This site on nucleoside 2-deoxyribosyltransferase from Enterococcaceae poses a mixed chemical problem. A helix presents greasy side chains among lysines and glutamates, while a nearby loop places an isoleucine between an aspartate and an arginine. A binder has to cover the nonpolar surface while accommodating the charges around it. Nothing here rests on binding measurements; every structure and effect is predicted.

Target sequence: MNEVGNITVYVGGGMLTAGEQFMREKEKKAISKLGLTPYAPQDDKEINDKQNQTEHTNNGLAERIFDKDTKAMIAADVLVFEISNNNIGTTAEVGQWAMIHRMAKLIDDETINELAKKPIFFHTTDIRDTDIPESGWRRSHSYNQYLIGSVLECNPKGIQSWDEIEQELINLRTKQ

Starting design, a 75-residue minibinder: SLIEMMEEIGFYLEYDEQVEEYYRAYVFSNGEIQLFIEVLEGGNEKKVKLWVMDDDADDEEALERVEEVLEEYAS

Predicted starting complex, target first:
């Protein structure tokens, strides 16, 4: 059966500001137009916060967020991360996947090998990180080099444009 | 101001945040098209970046007017 719509894409990146939320929604819309199924963590977090904010729902919240997001990344067929010097949560996620890729080189474990095969793509949207001229008070906040190393560990193509990532997703769709 | 210039072409502010002293984020809409605009200001320079929620939006005339506003604002 030809079921392209069953390919799921985890949409990672910052979600705290309205601009970040705008970009995640834009990315989900673009992925949906390709016939793929996007997932962004903010869809669940915002719904749960608005409807169930109590002492009970706040207890263990960090653990539930970690568990839910980690499960979603493992379950997705593809990961797409917006990276930024201004998003510690996404940076932690990238580090986890970089370690998975490193471990796949060090040991021959079926589970780790399967996780390391998952396609992962990276892009940037934050003008503070990428489009900044090099002079004056607006010194470019170049990416943290350990973060870039982690990106390259996951994907030697490094940071790609959104158009390049869309082509990668189209290529994955076609192989199915 | 950017807000007043955008209103003149039919785009109204939905969100405005001064994220850093030198970085401000805006969301505008004209009811059909949603825009995210990033502004960096420093020294004698002002840089802007425009994002459209739906890249397939087919009102090229409205988007051209937005680009003109941003070019004027950043000049």
């Amino acid at each position: 059966m030809n079921e392209v719509g069953n390919i799921t894409v985890y949409v990672g990146g910052g979600m705290l500001t309205a601009g970040e939320q705008f970009m995640r929604e834009k990315e989900k819309k673009a992925i949906s137009k390709l016939g793929l199924t996007p997932y962004a963590p903010q869809d669940d977090k915002e719904i749960n916060d608005k409807q169930n904010q109590t002492e009970h729902t706040n207890n263990g919240l960090a653990e539930r967020i970690f568990d839910k997001d980690t499960k979603a990344m493992i379950a997705a067929d593809v990961l797409v991360f917006e990276i930024s010097n201004n998003n510690i949560g996404t940076t932690a996620e990238v580090g986890q996947w970089a370690m998975i890729h490193r471990m796949a080189k060090l040991i021959d474990d079926e589970t780790i090998n399967e996780l390391a095969k998952k396609p992962i793509f990276f892009h940037t949207t934050d003008i503070r990180d990428t489009d900044i001229p090099e002079s004056g008070w607006r010194r470019s906040h170049s990416y943290n080099q350990y973060l870039i190393g982690s990106v390259l560990e996951c994907n030697p193509k490094g940071i790609q444009s959104w158009d390049e990532i869309e082509q990668e997703l189209i290529n994955l769709r076609t192989k199915q | 101001s950017l807000i007043e210039m955008m209103e003149e072409i039919g785009f109204y502010l939905e969100y405005d945040e001064q994220v850093e002293e030198y970085y401000r984020a805006y969301v505008f809409s004209n009811g059909e098209i949603q825009l995210f605009i990033e502004v960096l200001e420093g020294g004698n320079e002002k840089k802007v970046k425009l994002w459209v929620m739906d890249d397939d939006a087919d009102d090229e005339e409205a988007l051209e007017r937005v680009e003109e506003v941003l070019e004027e604002y950043a000049s």

The binder meets the site with four strands and their loops. Its F36, W51 and M53 lie against the target helix around F22 and M23, its Y23, E38 and L40 meet target I127, and its D55 and D56 pair with helix lysines. Replacements always refer to the binder, and this design is the first lead.

## Candidate 1: E38Q+G42K

E38Q+G42K is predicted to preserve the starting affinity. On strand 3, E38 sits near the like charge of target D126 and hydrogen-bonds to the backbone of target I127. Neutral Q38 removes that repulsion and bonds to the T125 backbone instead, while K42 finds no steady partner. The contacts do not explain why relieving the repulsion brings no net gain. The lead is unchanged.

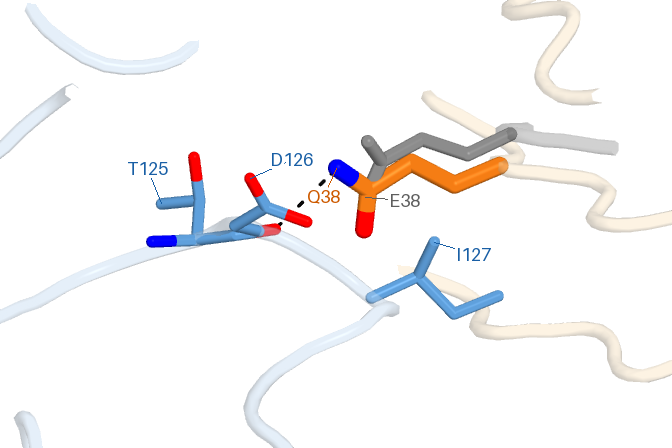
E38Q beside target T125, D126 and I127, with the old side chain gray, the new one orange and target residues blue. In every panel, a dashed line is a polar contact in that particular model; the text counts only contacts that most of the models share.

## Candidate 2: Y22F

In the Y22F variant, predicted binding is about as strong as in the current lead. Loop residue Y22 rests against target W137, whereas phenylalanine, lacking the hydroxyl, makes no lasting contact. That interaction appears to contribute little, and the lead keeps its tyrosine.

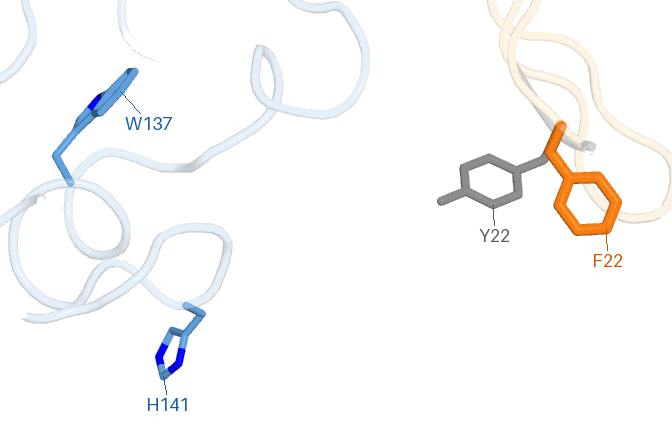
Y22F with target W137 and H141.

## Candidate 3: E38Q+W51F

With E38Q+W51F in place, the target is predicted to be engaged better. Q38 now hydrogen-bonds to the backbone of both target T125 and I127. On strand 4, F51 covers target M23 and T125 as tryptophan does, and binder Y22 gains contact with target R128. Since E38Q brings no gain in candidate 1, the smaller ring may fit better or help the glutamine settle, but neither replacement is tested alone. Both enter the lead.

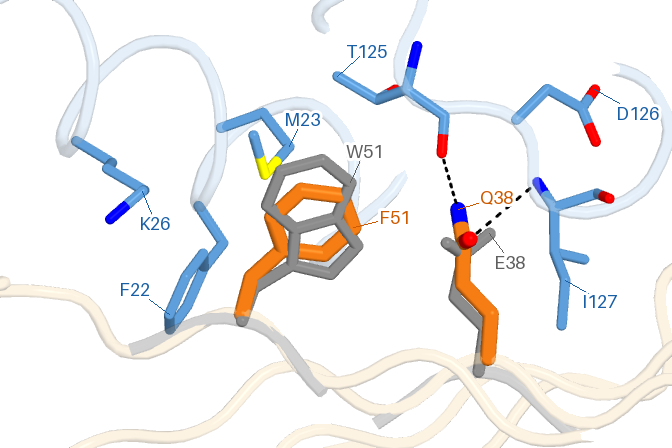
E38Q+W51F with target M23, T125, D126 and I127.

## Candidate 4: Y15E+Q38E

Y15E+Q38E probably binds more loosely than the current lead, by prediction. E15, on strand 1, still touches target A18, but E38 loses the glutamine's hydrogen bonds to the target loop. An amide can donate to backbone carbonyls and a carboxylate cannot, which offers a plausible reason, although losing the tyrosine ring may also matter. The pair is dropped.

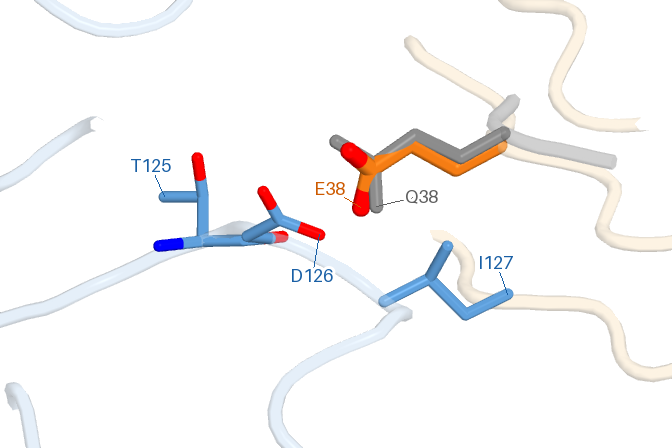
Q38E with target T125, D126 and I127.

## Candidate 5: M53L+D56L

The model says M53L+D56L greatly weakens the interface. In the loop after strand 4, M53 stretches along target F22, E25, K26 and K29; the shorter, branched leucine misses K29. L56 gives up the aspartate's salt bridge and only grazes target K33. Lost reach and lost charge pairing could both contribute. Neither is kept.

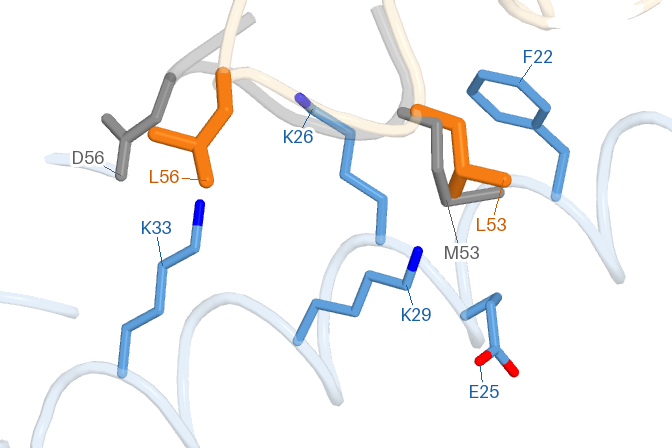
M53L+D56L with target F22, E25, K26, K29 and K33.

## Candidate 6: Y23N+L40V

Y23N+L40V, compared with the current lead, is predicted to reduce affinity sharply. The Y23 ring on strand 2 lies against target I127 and R128, while asparagine only brushes R128. V40 keeps the leucine's partners, but binder Q38 loses its bonds to the target backbone. Shrinking both side chains probably leaves this loop poorly supported. The lead stands.

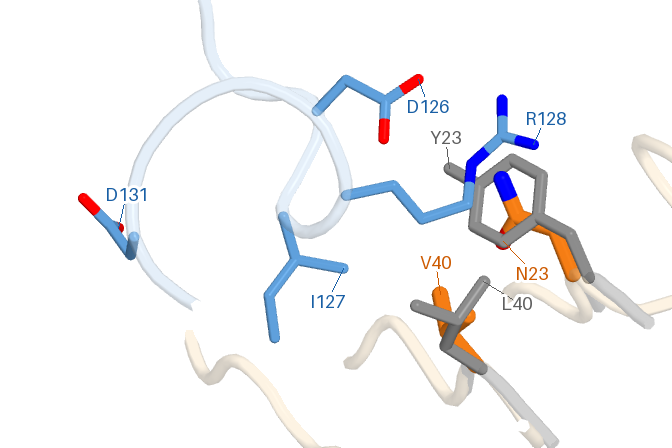
Y23N+L40V with target I127 and R128.

## Candidate 7: F51L+V52P

In the F51L+V52P variant, predicted binding is much weaker. L51 holds target M23 but loses T125, and binder Q38 loses its bond to target I127. P52 retains the backbone hydrogen bond to target K26, though proline can distort a strand. Either that strain or the missing ring could be responsible, and both replacements are discarded.

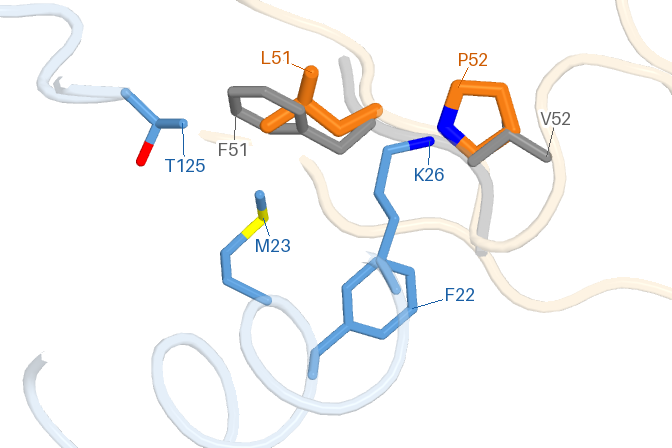
F51L+V52P with target M23, K26 and T125.

## Candidate 8: F51Y+M53Y

With F51Y+M53Y in place, modelled engagement of the target is far worse. Both tyrosines keep the old partners, and Y51 adds target K26. Elsewhere, however, binder Y22 and Y23 lose target R128, and Q38 loses its bond to I127. Extra bulk against the helix may shift the binder away from the target loop. The lead stays.

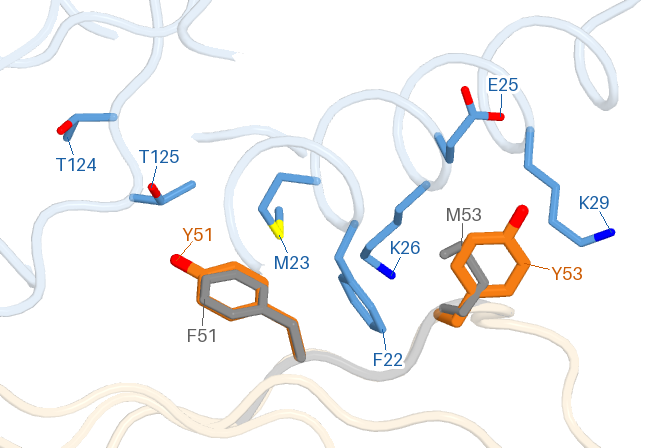
F51Y+M53Y with target F22, M23, K26, K29 and T125.

## Candidate 9: Q34M+V52D

Q34M+V52D is predicted to be far looser, and no reliable bound arrangement emerges. In the current lead, Q34 on strand 3 skims target F22, and V52 bonds through its backbone to target K26. Aspartate favors strands much less than valine does, but without trustworthy new contacts that explanation is a guess. Neither is carried forward.

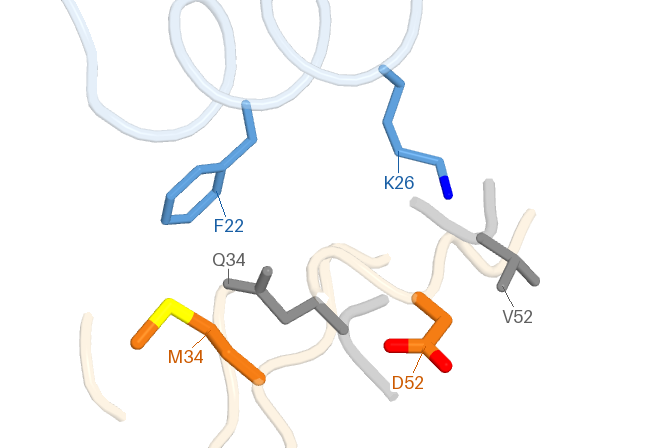
Q34M+V52D with target F22 and K26.

## Candidate 10: Y15E+M53L

The model says Y15E+M53L weakens the interface. E15 still meets target A18, and this time L53 keeps all the methionine's partners, so the contacts explain little. The decline is smaller than in candidate 5, hinting that D56L adds to the loss there. Y15E also appears in candidate 4, but is never isolated. The lead is retained.

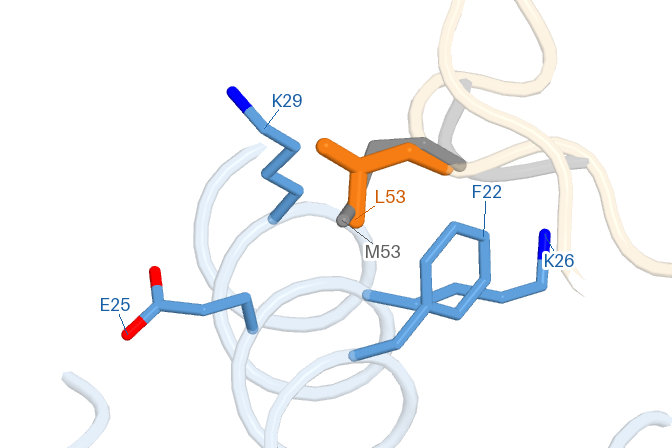
M53L with target F22, E25, K26 and K29.

## Candidate 11: L40F+F51I

L40F+F51I is predicted to reduce affinity substantially. F40 meets target I127 and R128 as leucine does, while I51 keeps target M23 but trades T125 for K26. Leucine at 51 also loses T125, suggesting that a ring spans this gap better, though crowding by F40 remains possible. Both are set aside.

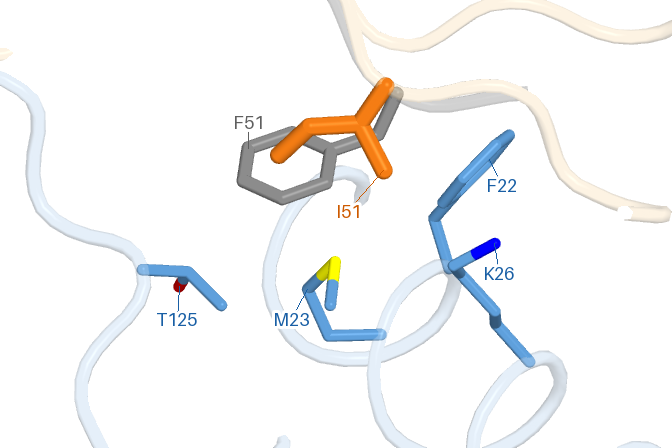
F51I with target M23, K26 and T125.

## Candidate 12: A25E+G42K

In the A25E+G42K variant, predicted binding is stronger. A25, on strand 2, makes no steady contact, whereas the longer glutamate hydrogen-bonds to target T17 and the backbone of G19. Exposed backbone NH groups near the start of a helix are natural partners for a carboxylate. K42 again stays clear of the target, so the new contacts point to E25, though it is not tested alone. Both join the lead.

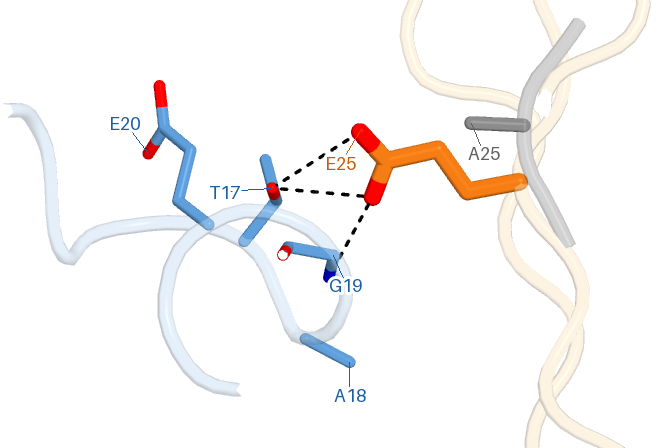
A25E with target T17, A18, G19 and E20.

## Candidate 13: Y15L+Q38V

With Y15L+Q38V in place, the target is predicted to be held much less well. L15 keeps contact with target A18. V38 still touches target I127, but its side chain cannot hydrogen-bond, and binder Y23 slips off I127 too. This echoes candidate 4, although both candidates also change position 15. The lead is unchanged.

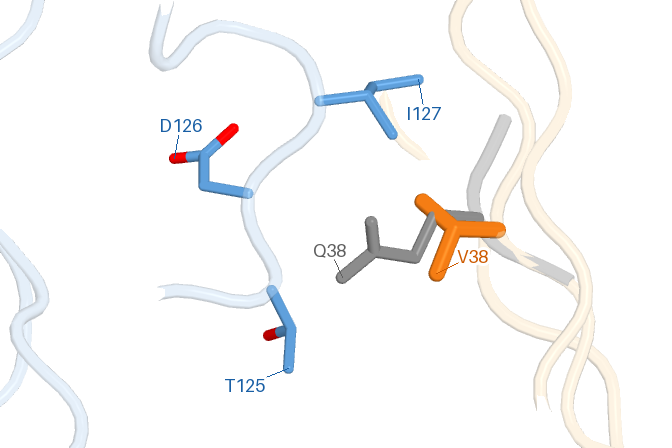
Q38V with target T125, D126 and I127.

## Candidate 14: F36L+K47R

F36L+K47R is probably indistinguishable from the current lead in predicted binding. On strand 3, L36 covers target G19, F22 and M23 as phenylalanine does, suggesting that nonpolar bulk may suffice here. On strand 4, R47 touches target T130 without the lysine's hydrogen bond. Opposing effects could be cancelling, and neither is adopted.

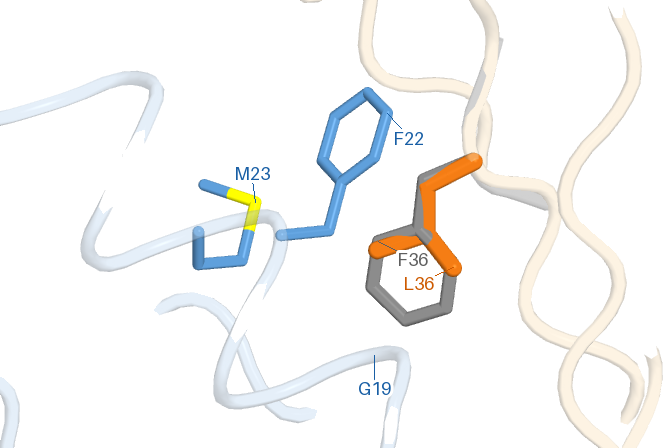
F36L with target G19, F22 and M23.

## Candidate 15: V27I

The model says V27I strengthens the interface. On strand 2, valine touches only target F22; isoleucine also reaches A18, and binder E25 settles against target T17. The added carbon probably fills a small nonpolar gap while keeping the branched shape that strands favor. This single replacement earns the credit and enters the lead.

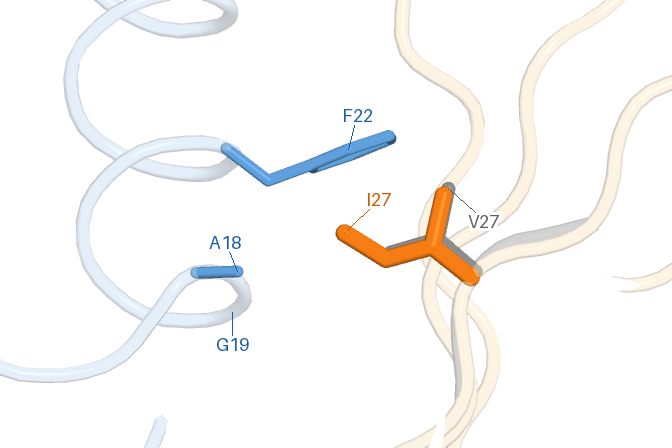
V27I with target A18, G19 and F22.

## Candidate 16: Y23T+D55Y

Y23T+D55Y is predicted to reduce affinity greatly. T23 leaves target R128 and scarcely reaches I127, while Y55 forfeits the aspartate's salt bridge to target K26 and finds no steady partner. Binder E25 also loses its hydrogen bond to target T17. As in candidate 6, a small residue at 23 accompanies a large loss, but the missing charge may share the blame. Neither is kept.

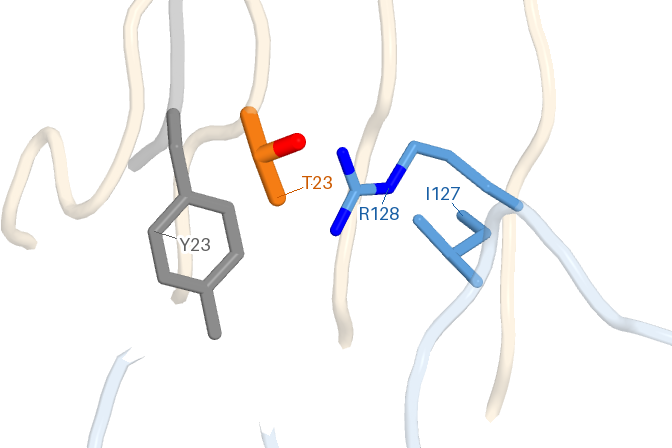
Y23T with target I127 and R128.

## Candidate 17: Y15H

In the Y15H variant, predicted binding matches the current lead. Histidine rests against target A18 as tyrosine does, so a smaller ring seems sufficient at this position. The lead keeps Y15.

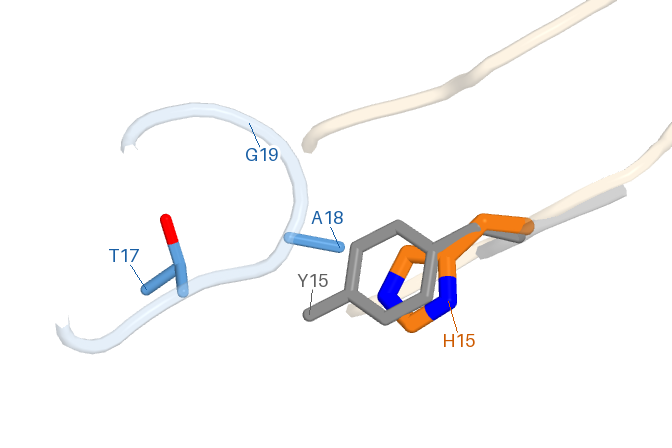
Y15H with target T17, A18 and G19.

## What this target wants

The best design overall is candidate 15, which carries A25E+V27I+E38Q+G42K+W51F. It is predicted to bind far better than the start, with a confidently modelled interface.

Final sequence: SLIEMMEEIGFYLEYDEQVEEYYREYIFSNGEIQLFIQVLEKGNEKKVKLFVMDDDADDEEALERVEEVLEEYAS

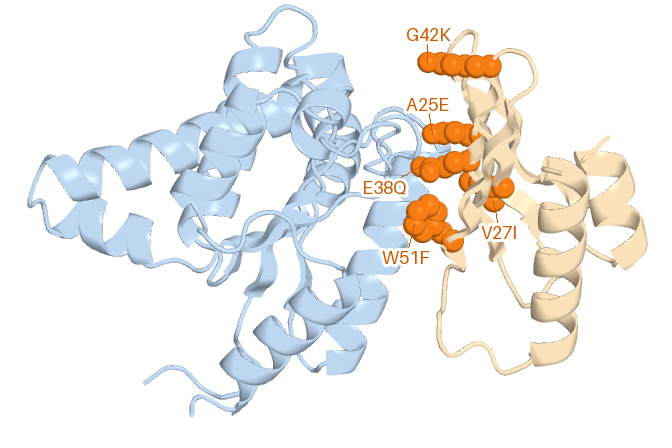
The whole final complex, with the target pale blue, the binder pale orange and side chains that differ from the start as orange spheres.

Against the target helix around A18, F22 and M23, the predictions favor closely fitted nonpolar groups: isoleucine at binder position 27, phenylalanine or leucine at 36, phenylalanine at 51 and flexible methionine at 53. At the target's T125 to R128 loop, they favor tyrosine at binder position 23, leucine at 40 and glutamine at 38, whose neutral amide bonds to the backbone. Acids suit the edges, with binder E25 at target T17 and G19, E20 at R128, and D54 to D56 facing K26 and K33. Binder position 15 tolerates histidine, and 22 tolerates phenylalanine.

The predictions disfavor designs that shrink position 23, lose the amide at 38, put aliphatic residues at 51, place tyrosines at both 51 and 53, put proline or aspartate at 52, or strip the acids from 55 or 56. These warnings all come from paired replacements, so each is an inference about where the loss arises.